The starting design is an antibody Fv that sits against the protein component of ribonuclease P from Actinomycetes, covering two loops, the edge of a sheet and the C-terminal end of the chain. Every structure and outcome here reflects a computed view of the interface, not a laboratory measurement.

Target sequence: MLPRDHRLRDSDSFRRAGRGRRAGSRTLVVHLSTPDAAGPARVGFVVSKAVGNAVARNSVKRRLRHLAREQLDTLPGAAVLVVRALPAAAGAPSAELRSDLERCLQRVMV

Starting design: VH: EVQLVQSGAEVKKPGESLKISCKGSGYNFTNYPLGWVRQMPGKGLEWMGIIFTAGLKTRYSPSFQGQVTISADKSITTAYLQWSSLKASDTAMYYCARLLQLPSPDRRELWGQGTLVTVSS VL: DIVMTQTPLSSPVTLGQPASISCRSSQSFDDDLGKLLLSWLQQRPGQPPRLLIYEASKRASGVPDRFSGSGAGTDFTLKISRVEAEDVGVYYCMQRLKYSSTFGGGTKVEIK

Modelled complex:
Amino acid sequence: MLPRDHRLRDSDSFRRAGRGRRAGSRTLVVHLSTPDAAGPARVGFVVSKAVGNAVARNSVKRRLRHLAREQLDTLPGAAVLVVRALPAAAGAPSAELRSDLERCLQRVMV
Amino acid sequence: EVQLVQSGAEVKKPGESLKISCKGSGYNFTNYPLGWVRQMPGKGLEWMGIIFTAGLKTRYSPSFQGQVTISADKSITTAYLQWSSLKASDTAMYYCARLLQLPSPDRRELWGQGTLVTVSS
Amino acid sequence: DIVMTQTPLSSPVTLGQPASISCRSSQSFDDDLGKLLLSWLQQRPGQPPRLLIYEASKRASGVPDRFSGSGAGTDFTLKISRVEAEDVGVYYCMQRLKYSSTFGGGTKVEIK
């Protein structure tokens, strides 16, 4: 579970992240924005209806939250990270989700 | 001015401890990781490791894991490199670097001026 | 660990003539990821290193257009089209994979 101060909540920050660096994989896409500001990194998740029903979407979102927590300490301060699940995420093992997330983060942070 | 300023030269004896510093100024310190690089006299550059300044997580090159400690103090925007017991083979120039980080309006990699460490009997 | 091998170790060059420096990695870089992870640095005598080229071929701000980078996979090249006196120094290739960086051994460019 993500700590409260690391949760992305406002729609403007989601929109701003969408204009940042982007990297995709089979199971997910990440967007990263690094505003010149102080504060903790914040993470948000987008899981559309294309992924599945509400149960499937909530399951994917929970798994991605857990995996994103593992990466928090490598994010820049004030970073805004949005993780978008693709339809393939629903059937993917957690190891594939982890690998895809790590690879995508490496690409947007270089 | 955006800069990295390192502590001054050190002359030490084998077995002594040492902590050298790298102060980042003119930018949001926690937004960029900092790396440390060794250059032995007359030799090339060697990557030592990196600290992610927001979460304070470190990652070391295998050759340096367990040999040095990288740390930072966010409140004074300063990163550190330290040894618990110096060896003569630690004689080198040590650089800190602010790594290129995207996306950022300031896409510049910065280098400190270097800290010369001399370890001799 | 990725090993970066530079050749030549020394490149004496007549002023105004081209220089070419090679860097080979022990591991192939993937497509776009490989390009994003290869840089060239210049270290003039008595100075800290300076970024010249990033993403294999992109010049850093303020770097003259006589410097160019190319390559993919395991083989990368830095070229100086016309060497000037201020280009004397040691040049390093550098890779960054998951922040586990390594440098090539360096190539000294000098005027003969």

Numbering runs sequentially along each chain rather than by an antibody scheme. In the heavy chain, CDR-H1 hydrogen-bonds to target Asp36 and Gly77, CDR-H2 rests on target Asp73 and Thr74, and CDR-H3 reaches between target Arg21 and Met109. The light chain covers target Gln106, Met109 and Val110. Each design makes one substitution in the parent sequence, meaning the best sequence so far.

Design 1 makes heavy-chain p.Ala54Leu in CDR-H2, where alanine grazes target Leu75, Pro76 and Gly77. Assuming the binder acquires it, the complex is predicted to be less stable. No reliable pose emerges, so the new contacts are unknown; leucine may simply be too large to fit beside this loop. Alanine stays.

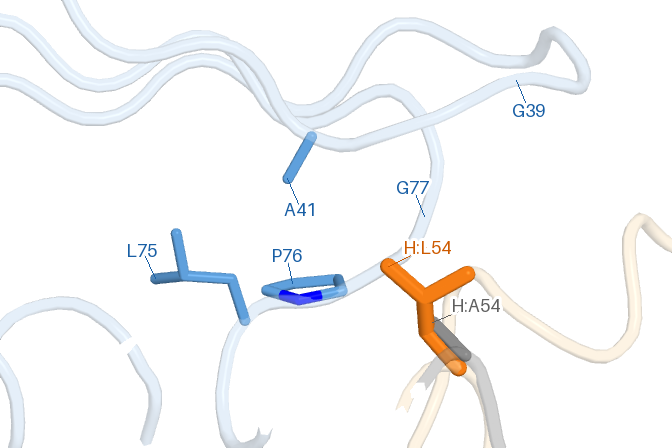
Heavy-chain p.Ala54Leu near target Leu75, Pro76 and Gly77, with the old side chain gray, the new one orange and target residues blue. The close-ups each come from a single predicted structure, whose polar contacts are dashed; the text counts only contacts that most of the models share.

Design 2 makes heavy-chain p.Asn28Tyr in CDR-H1, where asparagine hydrogen-bonds to target Asp36. Should it be made, predicted recognition of the target improves greatly. Tyrosine lies along target Asp36, Ala37 and Ala38, and its broad ring probably covers this loop better than a small amide can. Elsewhere, heavy-chain Asn31 meets target Gly77, and light-chain Asp30 forms a salt bridge with target Arg107. This becomes the parent sequence.

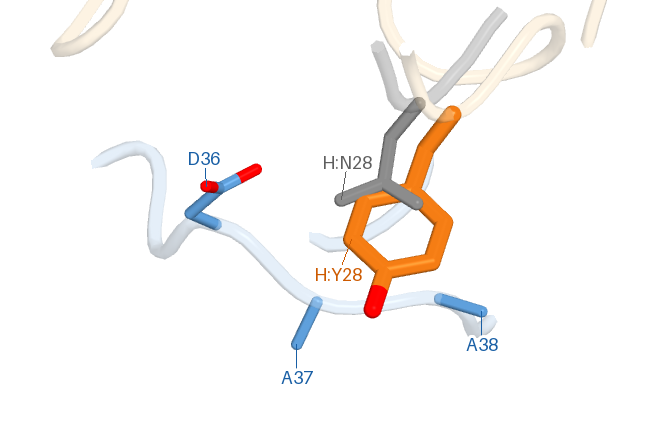
Heavy-chain p.Asn28Tyr with target Asp36, Ala37 and Ala38.

Design 3 makes light-chain p.Tyr99Gln in CDR-L3, where tyrosine now hydrogen-bonds to target Gln71 and leans on Thr74. Under this substitution, modelled affinity hardly moves. Glutamine holds no lasting contact, but heavy-chain Leu102 gains a backbone hydrogen bond with target Val110, which may offset the loss. The parent sequence stands.

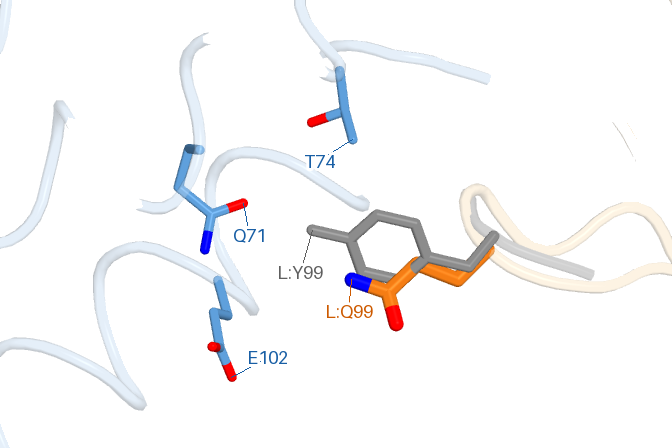
Light-chain p.Tyr99Gln with target Gln71, Thr74 and Glu102.

Design 4 makes light-chain p.Leu36Val in CDR-L1, where leucine brushes target Arg21, Arg107 and Val110. With valine in place, the complex is expected to be less stable. Valine finds no consistent partner, light-chain Asp30 loses salt bridges to target Arg103 and Arg107, and light-chain Lys35 approaches the likewise positive target Arg21. The shorter, beta-branched residue may shift the loop and misalign its charges. Leucine stays.

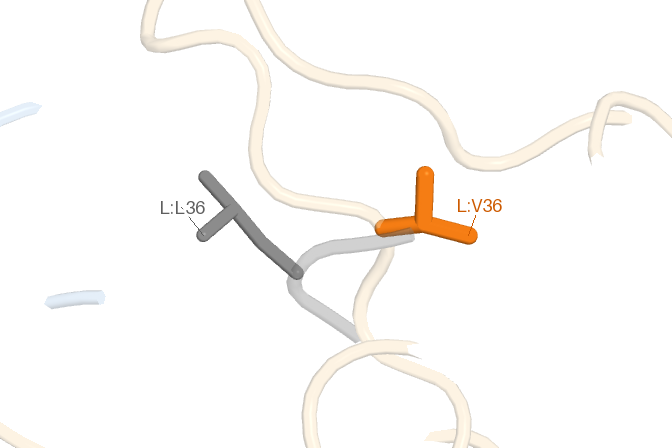
Light-chain p.Leu36Val, with the old binder superimposed on the new pose and no target residue near enough to draw.

Design 5 makes heavy-chain p.Arg108Thr, replacing a CDR-H3 arginine with no persistent target contact. Should this change be made, computed recognition continues essentially unaltered. Threonine does not engage the target either, which probably explains why removing the charge matters little. It is not carried forward.

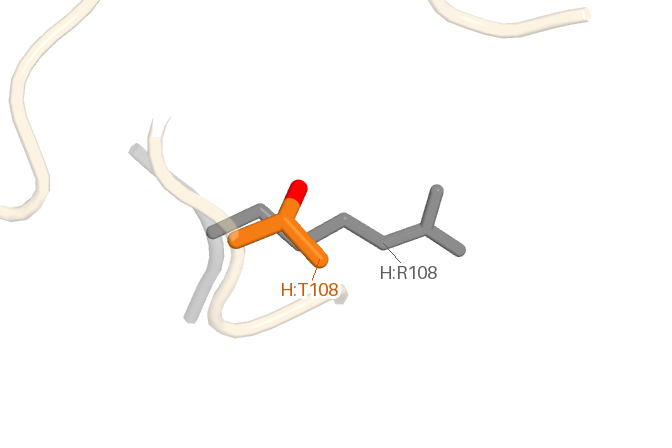
Heavy-chain p.Arg108Thr, with no target residue within drawing range.

Design 6 makes heavy-chain p.Pro103Ala in CDR-H3, where proline rests against target Arg21 and its backbone hydrogen-bonds to target Thr34. Under this substitution, predicted affinity moves upward. Alanine contacts target Arg21 and Leu32, while neighbouring heavy-chain Leu102 gains contact with target Arg21 and a backbone hydrogen bond to Val110. Heavy-chain Phe52 reaches target Met109, although light-chain Asp30 loses its bridge to target Arg103. Removing the proline ring plausibly lets the loop settle more closely. This becomes the parent sequence, with heavy-chain Tyr28 retained.

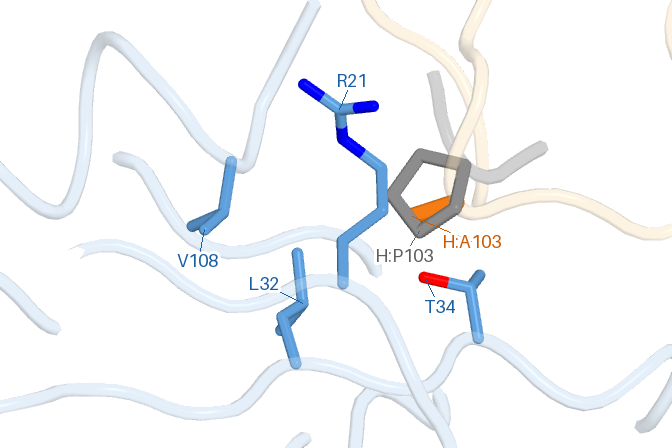
Heavy-chain p.Pro103Ala among target Arg21, Leu32, Thr34 and Val108.

Design 7 makes heavy-chain p.Thr30Ser in CDR-H1, where threonine shares a backbone hydrogen bond with target Gly77. Assuming the binder takes serine, the modelled complex is about as stable as before. The bond persists, as suits an interaction that needs no side-chain methyl, and heavy-chain Pro105 picks up target Pro35. Threonine stays.

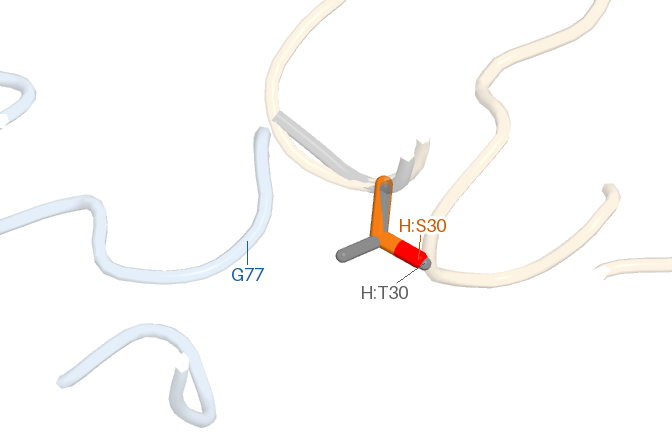
Heavy-chain p.Thr30Ser beside target Gly77.

Design 8 makes heavy-chain p.Gln101Phe in CDR-H3, where glutamine only skims target Pro76, Met109 and Val110. With this change, recognition is predicted to remain much the same. The ring presses against target Thr34, Pro76 and Met109, and the nearby heavy-chain backbone bonds to target Thr34. Contacts elsewhere with target Ala23, Met109 and Val110 lapse, so gains and losses may cancel. Glutamine stays.

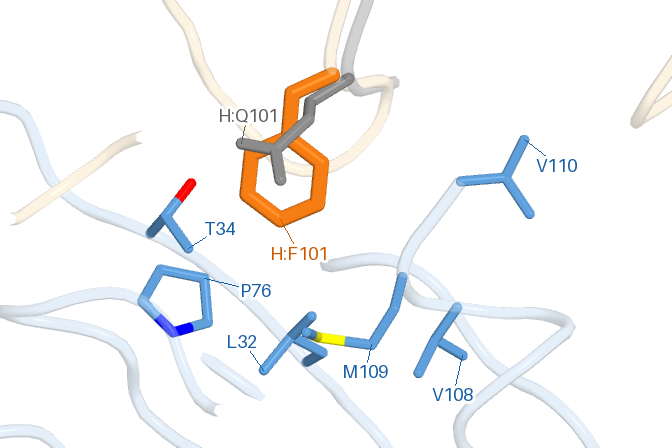
Heavy-chain p.Gln101Phe among target Thr34, Pro76, Met109 and Val110.

Design 9 makes heavy-chain p.Phe52Gln in CDR-H2, where the ring lies against target Thr74 and Met109. Under this substitution, computed affinity moves downward. Glutamine hydrogen-bonds to the backbone of target Thr74 and touches Leu75, while light-chain contacts around target Val110 rearrange. The polar bond apparently cannot replace a flat, hydrophobic face. Phenylalanine stays.

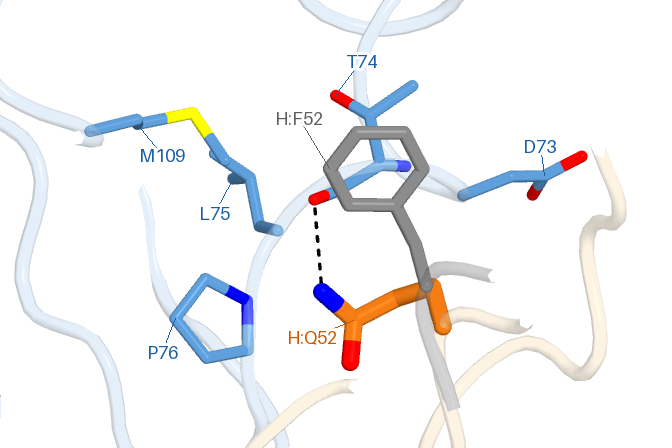
Heavy-chain p.Phe52Gln with target Thr74, Leu75 and Met109.

Design 10 makes light-chain p.Leu37Ile in CDR-L1, where leucine contacts target Val110. Assuming the binder acquires isoleucine, the complex is expected to be about equally stable. Isoleucine keeps that contact amid some reshuffling elsewhere, suggesting that either aliphatic shape suits the terminal valine. The parent sequence is unchanged.

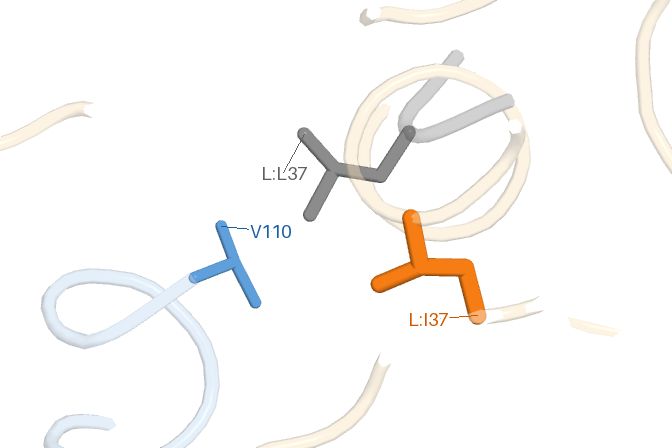
Light-chain p.Leu37Ile beside target Val110.

Design 11 makes light-chain p.Arg96Val in CDR-L3, where arginine also rests on target Val110. Should it be made, modelled recognition stays roughly level. Valine just reaches target Gln106. Light-chain Leu37 releases target Val110, but light-chain Leu36 takes it up, so neighbouring residues seem able to share this role. Arginine stays.

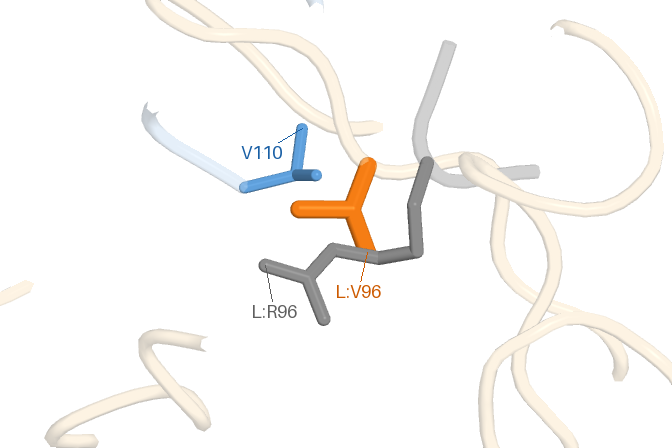
Light-chain p.Arg96Val with target Val110.

Design 12 makes heavy-chain p.Phe52Arg, replacing the ring that meets target Thr74 and Met109. With arginine there, predicted affinity falls. It lies along target Asp73 and Thr74 and bonds to the Asp73 backbone, without a salt bridge, while heavy-chain Lys57 loses its contact with that aspartate. A flexible, charged chain is probably a poor substitute for aromatic packing here. It is set aside.

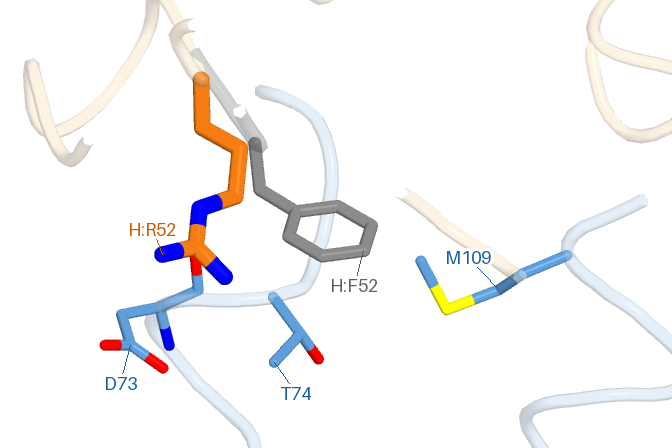
Heavy-chain p.Phe52Arg with target Asp73, Thr74 and Met109.

Design 13 makes heavy-chain p.Tyr28Phe, removing the hydroxyl from the ring that covers target Asp36, Ala37 and Ala38. Assuming this change, the computed complex is about as stable as before. Phenylalanine covers the same residues, which suggests that the ring supplies the benefit and the hydroxyl is dispensable. Tyrosine stays.

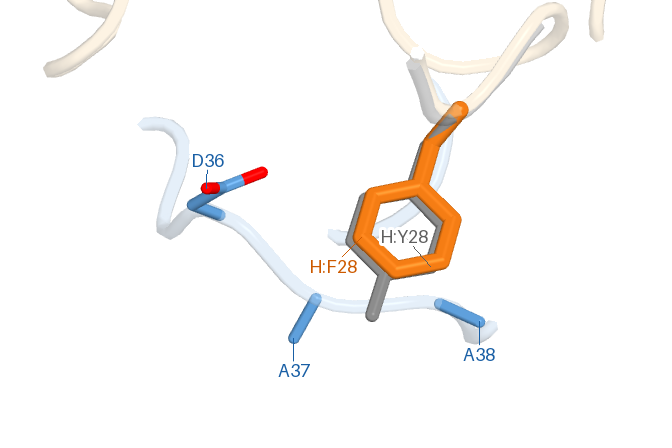
Heavy-chain p.Tyr28Phe with target Asp36, Ala37 and Ala38.

Design 14 makes heavy-chain p.Leu56Asn in CDR-H2, where leucine has only glancing contact with target Asp73. Should asparagine replace it, recognition is expected to continue largely unaltered. Asparagine keeps no regular contact, consistent with a peripheral position that contributes little. The parent sequence stands.

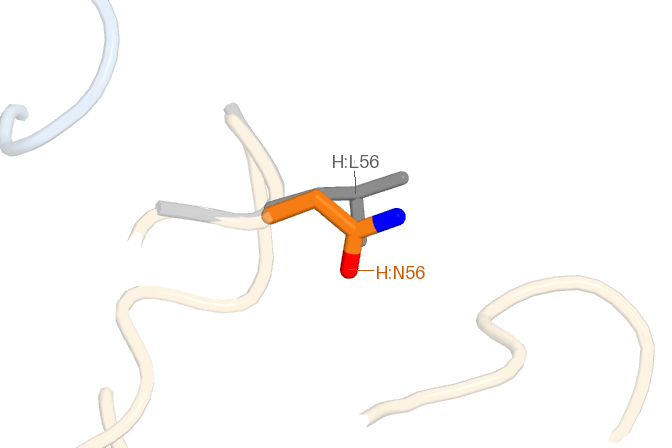
Heavy-chain p.Leu56Asn, with no target residue close enough to show.

Design 15 makes heavy-chain p.Phe52Lys at the ring facing target Thr74 and Met109. Under this substitution, modelled affinity moves downward. Lysine bonds to the backbone of target Asp73 but does not reproduce the packing, and heavy-chain Asn31 loses target Gly77. Heavy-chain Lys57 gains a salt bridge with target Asp73, seemingly too little to repay the missing ring. Phenylalanine stays.

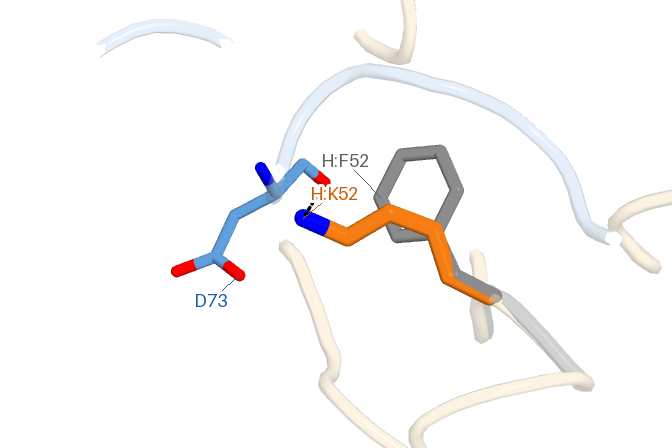
Heavy-chain p.Phe52Lys near target Asp73, with the old binder superimposed on the new pose.

Design 16 makes heavy-chain p.Phe52Tyr, adding a hydroxyl to the same ring beside target Thr74 and Met109. Assuming the binder acquires it, the complex is predicted to be about as stable as before. Tyrosine stays on target Thr74, though not Met109, and light-chain Lys98 gains hydrogen bonds to target Gln71 and Thr74. An aromatic face against that threonine thus appears more important than reaching the methionine. The parent sequence is kept.

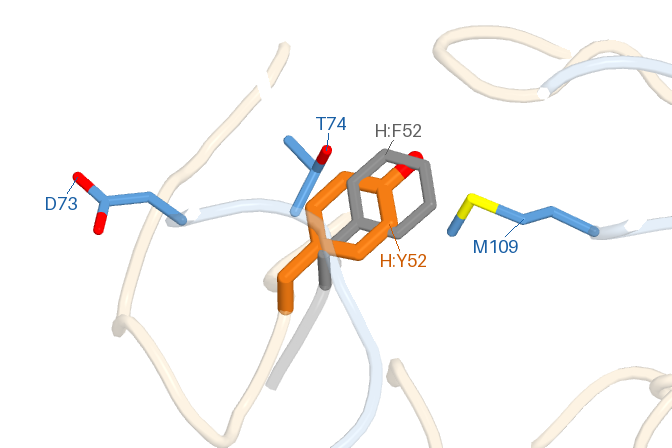
Heavy-chain p.Phe52Tyr with target Asp73, Thr74 and Met109.

The best overall is design 6, which carries heavy-chain p.Asn28Tyr and p.Pro103Ala. It is predicted to bind far better than the starting design, and its interface is modelled with confidence.

Final sequence: VH: EVQLVQSGAEVKKPGESLKISCKGSGYYFTNYPLGWVRQMPGKGLEWMGIIFTAGLKTRYSPSFQGQVTISADKSITTAYLQWSSLKASDTAMYYCARLLQLASPDRRELWGQGTLVTVSS VL: DIVMTQTPLSSPVTLGQPASISCRSSQSFDDDLGKLLLSWLQQRPGQPPRLLIYEASKRASGVPDRFSGSGAGTDFTLKISRVEAEDVGVYYCMQRLKYSSTFGGGTKVEIK

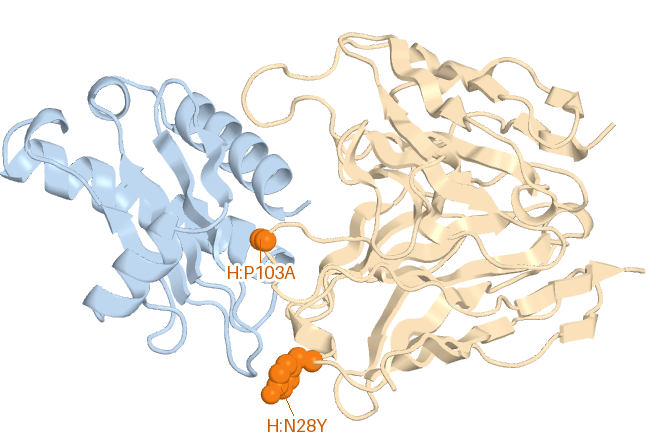
The whole final complex, with the target pale blue, the binder pale orange, and heavy-chain Tyr28 and Ala103 as orange spheres.

For this target, the predictions favor two aromatic residues in the heavy chain: position 28 over target Asp36 to Ala38, and position 52 against target Thr74. Tyrosine or phenylalanine serves at either. They also favor alanine over proline at heavy-chain 103, beside target Arg21 and Leu32, with heavy-chain Leu102 meeting target Val110. Threonine or serine at heavy-chain 30 keeps the backbone bond to target Gly77, and leucine or isoleucine at light-chain 37 covers target Val110. The substitutions tried at heavy-chain 56, 101 and 108 and light-chain 96 and 99 make little predicted difference.

The predictions argue against enlarging heavy-chain Ala54 to leucine, shortening light-chain Leu36 to valine, or exchanging the ring at heavy-chain 52 for a flexible polar or positive side chain, even when that side chain adds a hydrogen bond.